Side-chain replacements in a minibinder against a Macrococcus canis putative minor capsid protein

The target is a putative minor capsid protein from Macrococcus canis, or possibly one domain of it.

Target sequence: MTQLPLSFLIHEMEYHEFYGSDSWDTDLYRDPVTVKNIRFDETTVYSKDLTERKIVANGVVFVDGFHSTPILDYKEESKVYINGKKYIIVKVIPCYQPQSNTIHHYELEVV

Starting binder, 76 residues: RREEVEEFIRILEEYYGGPEAENVRLARHLMRDPEAVSVEGARELIDFFSAFFAHYDPEGARRMRRRLERVLRRYQ

This is the structural model for those sequences.
């Protein structure tokens, strides 16, 4: 079992899980959870389509399956606050341990 | 320091199967600012990528580690 090195996981975020919308189309979020020992890289993320590259995100959050606490299942459309700035999760990418279906870490593409 | 990071990543590409391999892309993220990666941090990455690769090819992982360690010696 391997983990992302703890020394690279120096950030934390406030995660607000998207819950749905009310009858006025207001987005609803569950109570915030502080997730510690994550890594946020503010960088441009492009689509994998080699014929047309489009910007799909403005950053990536790395959540390690061992060091990052608490352990959560992440949902698209959820909001996160990192260094006081708001981001919306647009894609949740699970990455697995070698030869396993066990989560190694998540990559959360945010805007 | 940038040259050493680029060589580090090229070695990972060779063993992990190219620039699009998940662990190569991970390395590019973790080492995207060469000035922010300490010698100790680089050592931790060698340990991580070697242990991960060893699940697939233990002999290859030992060779890769030796090459990465040579790059690290120039990191200073």
């Amino acid at each position: 079992m391997t983990q992302l090195p703890l020394s690279f996981l120096i950030h934390e975020m406030e995660y607000h899980e998207f819950y749905g919308s009310d009858s006025w189309d207001t987005d609803l979020y569950r109570d915030p959870v502080t997730v510690k020992n994550i890594r946020f890289d503010e960088t441009t993320v492009y689509s994998k389509d080699l014929t047309e590259r489009k910007i799909v995100a403005n950053g990536v959050v790395f959540v390690d399956g061992f060091h990052s606490t608490p352990i959560l299942d992440y949902k698209e459309e959820s909001k996160v606050y990192i260094n006081g700035k708001k981001y919306i999760i647009v894609k949740v990418i699970p990455c697995y341990q070698p030869q396993s279906n066990t989560i190694h870490h998540y990559e959360l593409e945010v805007v | 320091r940038r040259e050493e990071v680029e060589e580090f990543i090229r070695i990972l590409e060779e063993y992990y199967g190219g620039p699009e391999a998940e662990n190569v892309r991970l390395a590019r993220h973790l080492m995207r600012d060469p000035e922010a990666v300490s010698v100790e941090g680089a050592r931790e990455l060698i340990d991580f990528f070697s242990a991960f690769f060893a699940h697939y090819d233990p002999e290859g992982a030992r060779r890769m580690r030796r090459r990465l360690e040579r790059v690290l010696r120039r990191y200073q």

The target's site comprises its N-terminal segment through Phe8, a strand surface bearing Arg39, Asp41, Val60, Phe62, Cys95, His104 and Glu107, and loops carrying Lys48 and Pro98. All complexes described here are modeled, and all binding outcomes are predicted from them rather than measured. Each design is compared with the parent sequence, the best obtained up to that point.

The predicted interaction between the target and the Arg25Gln+Glu44Asp+Phe48Val+Ala51Ile variant suffers greatly. No reliable binding pose emerges. In the parent sequence, Phe48 lies against target Thr2, Gln3, Pro5 and His104, and Glu44 hydrogen-bonds to target Ser7. Shorter side chains may fall short of these partners, although the four replacements cannot be judged separately.

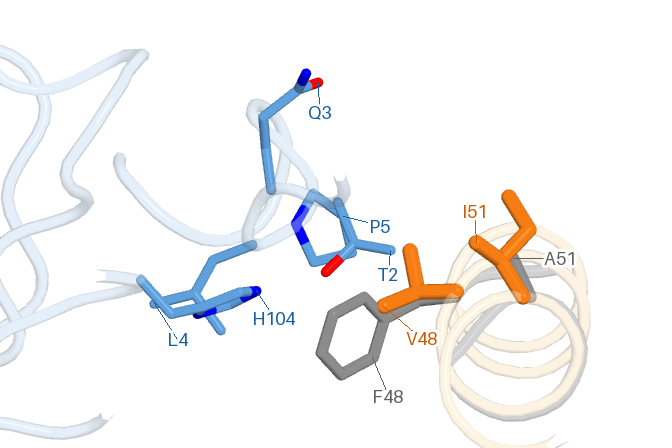
Phe48Val+Ala51Ile, overlaid on the parent pose near target Gln3, Pro5 and His104, with old side chains gray, new ones orange and target residues blue. Dashes in these pictures mark polar contacts in a single prediction; only those that persist from model to model count as bonds in the text.

For Val37Gln+Leu45Phe+Phe52Tyr, predicted affinity declines steeply from the parent sequence. The binder has no dependable placement. Originally, Leu45 rests on target Phe8, Val37 grazes it, and Phe52 meets target Pro98 and His104. Added bulk or polarity may disturb these largely nonpolar contacts.

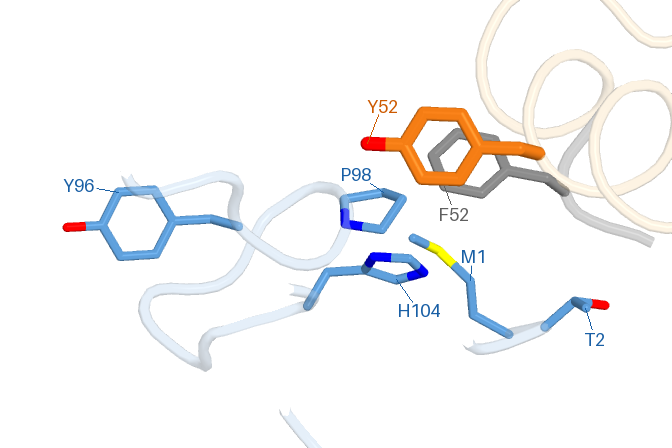
Phe52Tyr with target Thr2, Pro98 and His104.

Leu26Val pushes predicted binding upward. Leu26 packs against target Leu4 and Phe62, whereas valine only brushes them. Meanwhile, binder His29 gains a hydrogen bond to target Asp41 and Glu22 reaches target Cys95, although Leu30 loses contact with target Arg39. The smaller side chain may let helix 2 settle more favorably. This design becomes the parent sequence.

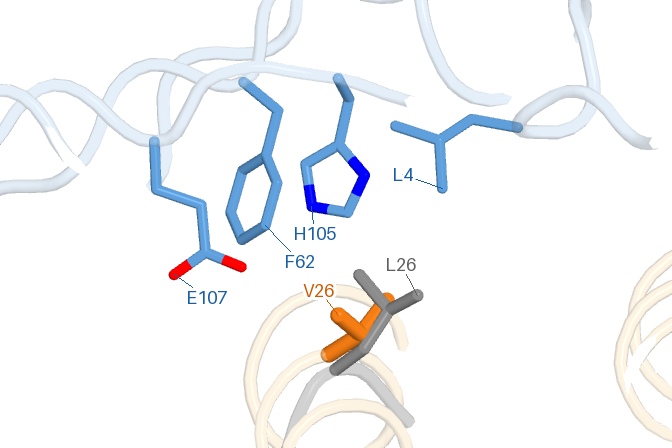
Leu26Val with target Leu4, Phe62, His105 and Glu107.

With Tyr16Phe+Glu22Gln+Ala51Glu+His55Ser, predicted affinity is greatly diminished. Gln22 keeps the contact with target Cys95 and removes a negative charge near target Glu107, while Ser55 still meets target Pro98. However, binder Tyr56 loses its hydrogen bond to the target's Gln99 backbone. The contacts change too little to explain so large a decline.

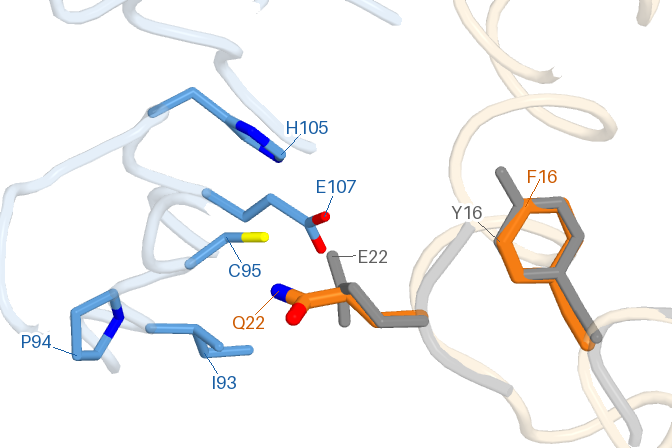
Glu22Gln+Tyr16Phe, with target Cys95, His105 and Glu107.

With Arg32His, the binder is expected to grip the target about as well as before. Arginine forms a salt bridge with target Asp41 and a hydrogen bond to the target's Glu42 backbone. Histidine exchanges these for a hydrogen bond to Asp41, suggesting that a full positive charge is dispensable here. The parent sequence is kept.

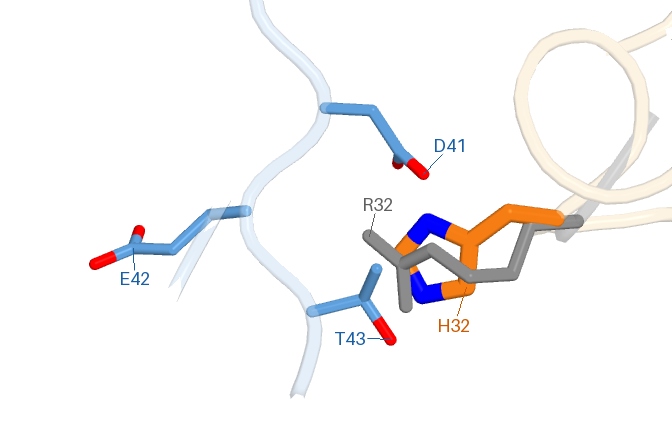
Arg32His with target Asp41, Glu42 and Thr43.

The modeled interaction between the target and the Glu22Gln+Phe48Tyr+Ala51Met+Gln76Asn variant benefits greatly. Tyr48 preserves most of the phenylalanine's packing, and its hydroxyl allows a hydrogen bond to target His104. Gln22 removes the like-charge pairing with target Glu107, contacts target His105 and hydrogen-bonds to the target's Tyr96 backbone. Met51 only skims target Thr2, and Asn76 has no steady contact.

The new hydrogen bonds are plausible contributors, but no replacement is isolated, and Glu22Gln also occurs in an earlier unfavorable design. All four are carried forward.

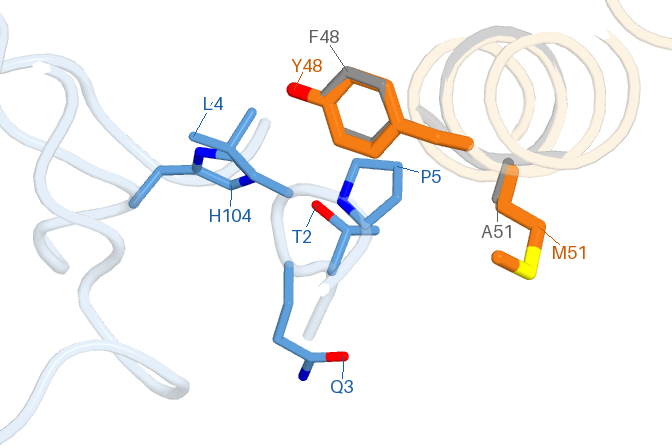
Phe48Tyr+Ala51Met with target Thr2, Gln3, Leu4, Pro5 and His104.

For Arg32His on this new parent sequence, predicted affinity shows no real departure. A hydrogen bond to target Asp41 again substitutes for the salt bridge, and packing against target Thr43 persists. Either polar side chain appears adequate, and arginine stays.

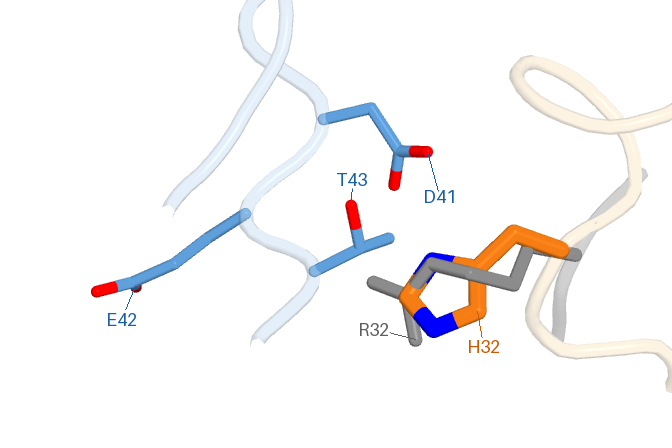
Arg32His beside target Asp41, Glu42 and Thr43.

Gln22Val+His29Tyr+Leu30Phe+Phe52Met drives predicted binding sharply downward. The model finds no convincing pose. Valine cannot reproduce the Gln22 side-chain hydrogen bond, and larger rings may crowd the places where His29 meets target Asp41, Val60 and Phe62 and Leu30 meets target Phe8. Methionine also removes the ring lying against target Pro98.

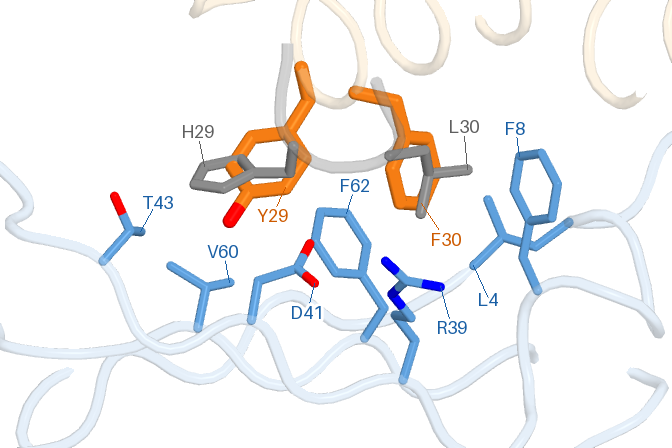
His29Tyr+Leu30Phe with target Phe8, Arg39, Asp41, Val60 and Phe62.

After Leu30Met+Val37Phe+Glu44Gln, computed affinity is much reduced. The binding arrangement becomes uncertain. Leu30 and Val37 both border target Phe8, where reshaped side chains may fit poorly. Glutamine can still hydrogen-bond, but may be a weaker partner for target Ser7 than charged Glu44.

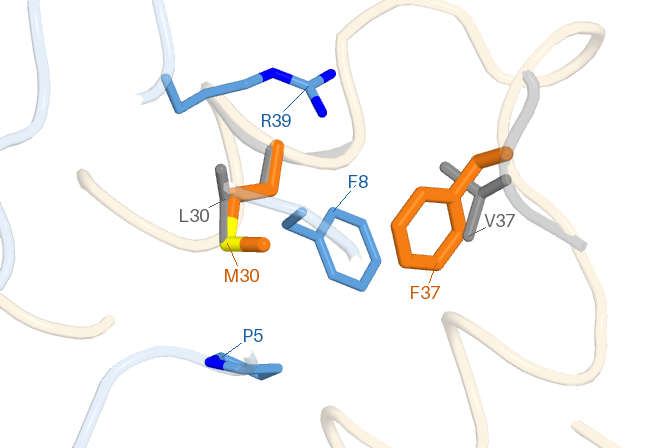
Leu30Met+Val37Phe, overlaid on the parent pose, with target Pro5, Phe8 and Arg39.

With Ala36Glu+Tyr48Phe+Met51Ala+His55Phe, the predicted grip on the target is far weaker. Phe48 retains the packing but cannot hydrogen-bond to target His104, and binder Gln22 loses its bond to the target's Tyr96 backbone. Backbone at position 55 and binder Tyr56 both gain hydrogen bonds to target Gln99, apparently without compensating. This is consistent with a role for the tyrosine hydroxyl, though it does not isolate one.

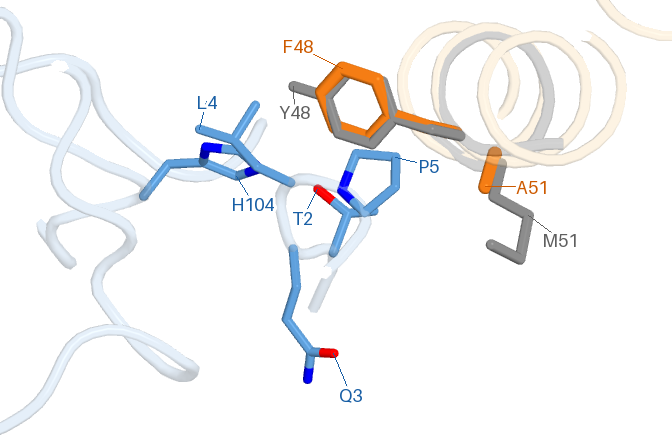
Tyr48Phe+Met51Ala with target Thr2, Gln3, Pro5 and His104.

The predicted interaction between the target and the Arg70Glu variant is essentially unaffected. Neither side chain at this helix 4 position makes steady contact with the target, which probably explains why charge reversal is tolerated. The replacement is not adopted.

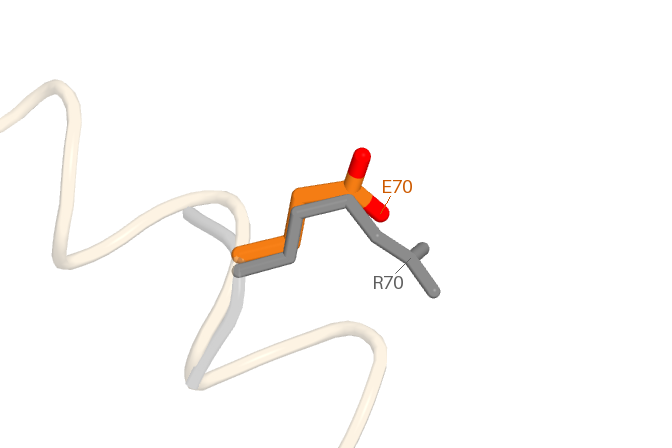
Arg70Glu, with no target residue close enough to be drawn.

For Ala21Asp, expected affinity declines from the parent sequence. Neither residue at this loop position touches the target consistently, so the contacts offer no explanation. An effect on the approach to helix 2, which carries the adjacent Gln22, is possible.

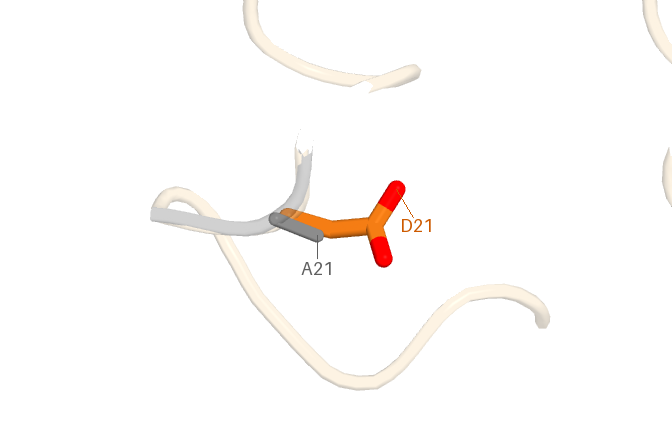
Ala21Asp, with no target residue within drawing range.

Leu30Glu+Leu45Glu+Tyr56Trp pushes modeled binding far downward. No trustworthy complex is obtained. Both leucines cover target Phe8, and Leu45 also meets target Pro5, so burying carboxylates in their place is probably costly. Any separate effect of enlarging Tyr56, which lies against target Pro98 and Gln99, is obscured.

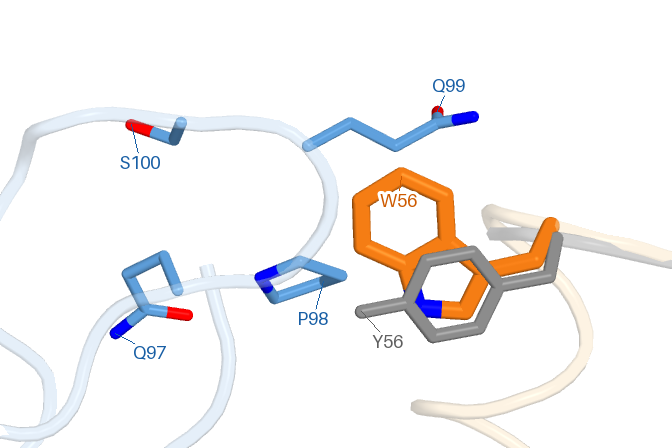
Tyr56Trp, overlaid on the parent pose, with target Gln97, Pro98, Gln99 and Ser100.

With Tyr16Phe+Arg32His+Asp33Pro, predicted affinity improves over the parent sequence. His32 hydrogen-bonds to target Asp41. Binder Leu30 exchanges packing on target Arg39 for a backbone hydrogen bond to it, and gains contact with target Phe62. Because Arg32His alone is neutral, the benefit probably involves Phe16 or Pro33, although neither contacts the target steadily. Proline may stiffen the loop after helix 2. All three replacements enter the parent sequence.

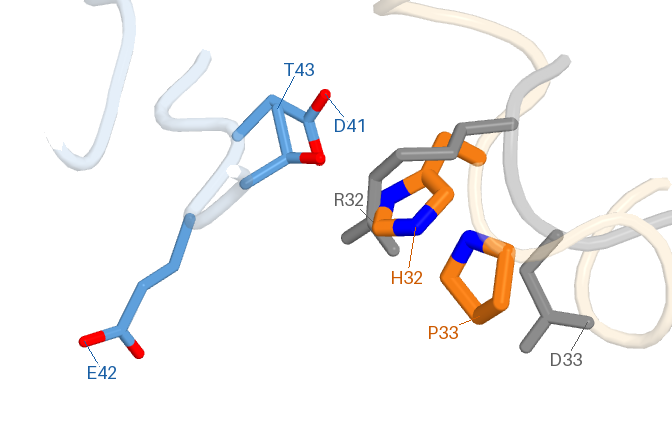
Arg32His+Asp33Pro with target Asp41, Glu42 and Thr43.

With Glu20Phe+Leu30Tyr+His32Tyr, the binder is predicted to hold the target much less well. Its position is no longer well defined. Large aromatic groups replace Glu20 beside target Lys48, Leu30 against target Phe8 and Phe62, and His32 at target Asp41. Crowding or loss of polar complementarity could be responsible.

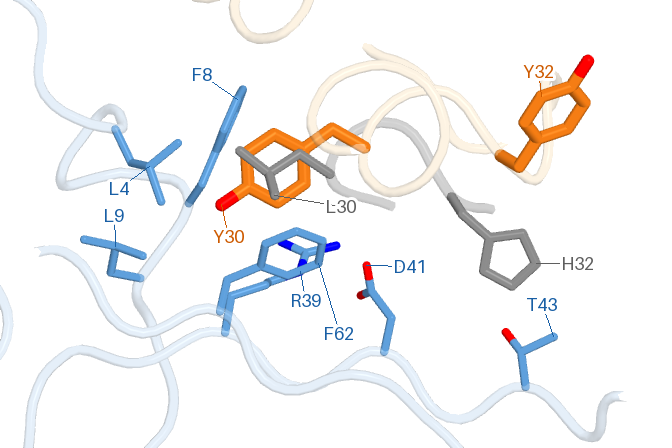
Leu30Tyr+His32Tyr with target Phe8, Arg39, Asp41 and Phe62.

The computed interaction between the target and the Tyr48Gln variant suffers severely. Glutamine hydrogen-bonds to the target's Gln3 backbone and still touches Pro5, but gives up contact with Leu4 and His104, including the hydrogen bond to the latter. Binder Gln22 also switches its hydrogen bond from target Tyr96 to Glu107. This single replacement suggests that polarity cannot substitute for the ring's reach and packing surface.

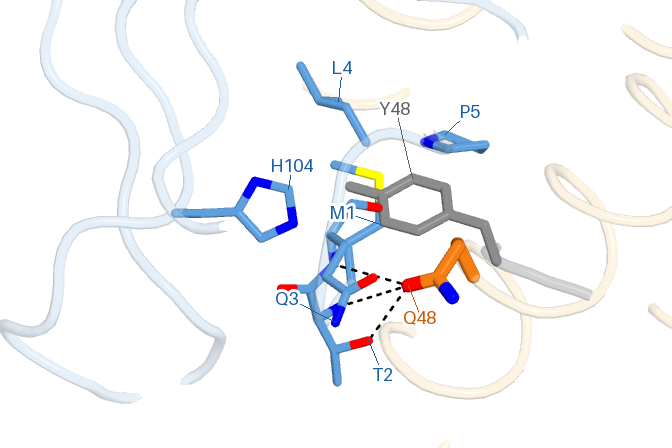
Tyr48Gln with target Gln3, Leu4, Pro5 and His104.

For Gly41Glu, predicted affinity is about level with the parent sequence. Glutamate packs on target Phe8, which glycine scarcely reaches. However, binder Leu30 loses its backbone bond to target Arg39, and Leu45 loses contact with target Pro5. These changes may cancel, and glycine is retained.

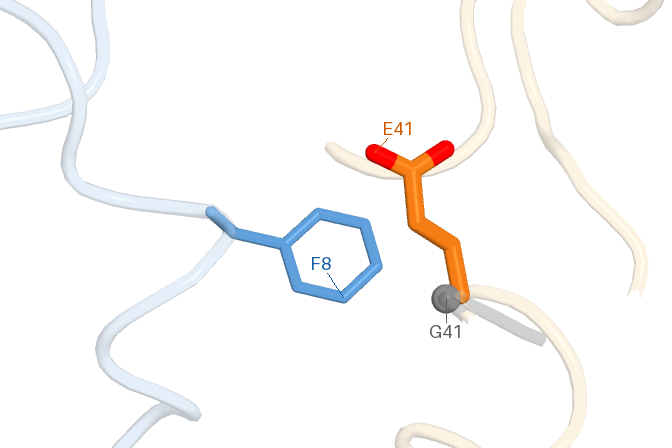
Gly41Glu with target Phe8.

Arg28Val+Leu30Arg+Glu44Val sends predicted binding steeply downward. The modeled pose is unreliable. Arginine at position 30 would bring positive charge to a nonpolar patch beside target Arg39, and Val44 cannot maintain the side-chain hydrogen bond to target Ser7. Arg28 has no steady target contact to lose.

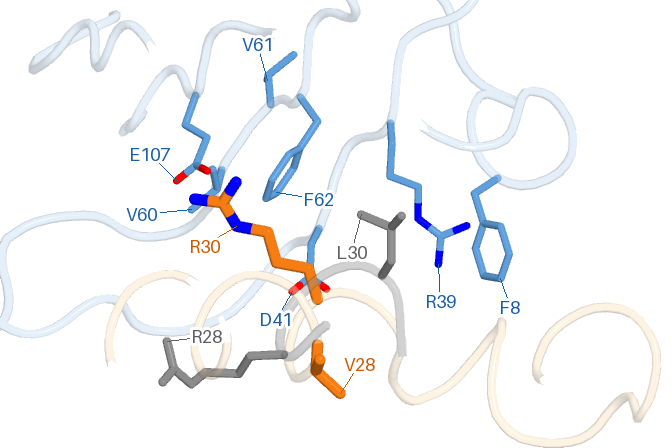
Leu30Arg+Arg28Val, overlaid on the parent pose, with target Phe8, Arg39, Asp41 and Phe62.

After Glu20Lys, expected affinity is diminished relative to the parent sequence. Glutamate packs against target Lys48, whereas lysine hardly touches it, plausibly because the positive charges repel. Nearby binder residues Gln22, Val26 and Leu30 also lose contact with target His105, Leu4 and Phe62, respectively.

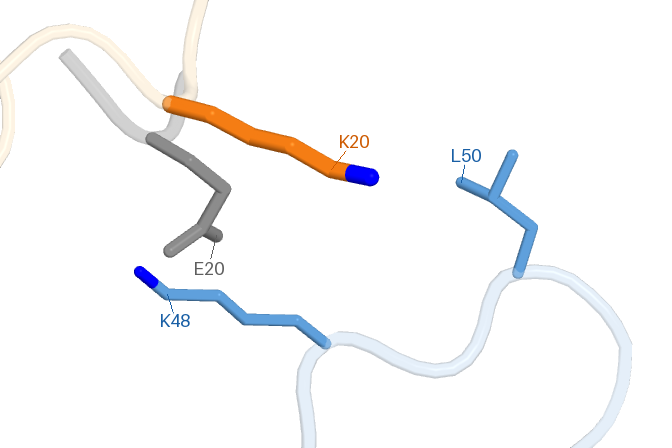
Glu20Lys with target Lys48 and Leu50.

The best design overall is therefore the starting sequence with Tyr16Phe+Glu22Gln+Leu26Val+Arg32His+Asp33Pro+Phe48Tyr+Ala51Met+Gln76Asn. Its interface is modeled with confidence, and its predicted binding is far better than at the start.

Final sequence: RREEVEEFIRILEEYFGGPEAQNVRVARHLMHPPEAVSVEGARELIDYFSMFFAHYDPEGARRMRRRLERVLRRYN

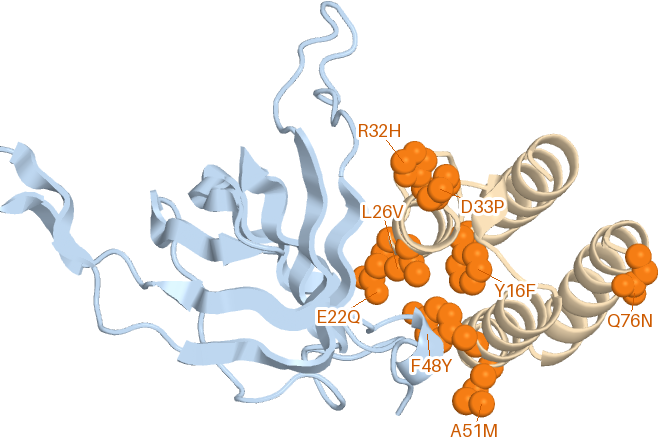
The final complex, with the target pale blue, the binder pale orange and side chains differing from the start as orange spheres.

The predictions favor an interface carried by binder helices 2 and 3. On helix 3, they favor tyrosine at position 48, spanning target Gln3 to Pro5 and hydrogen-bonding to His104. Leu45 covers target Pro5 and Phe8, Glu44 bonds to target Ser7, and Phe52, His55 and Tyr56 gather around target Pro98. On helix 2, they favor a compact valine at 26, leucine at 30 against target Phe8 and Phe62, and neutral, polar Gln22 at the target's Tyr96 backbone. Binder Arg25 pairs with target Glu107, while His29 and either histidine or arginine at 32 engage target Asp41. Proline at 33 accompanies a predicted gain.

The predictions disfavor glutamine at binder position 48, lysine at 20 and aspartate at 21. They also argue against replacing Leu30, Glu44, Leu45 or Phe52, particularly with charged or bulky groups at the leucines facing target Phe8, although that evidence comes entirely from combined replacements.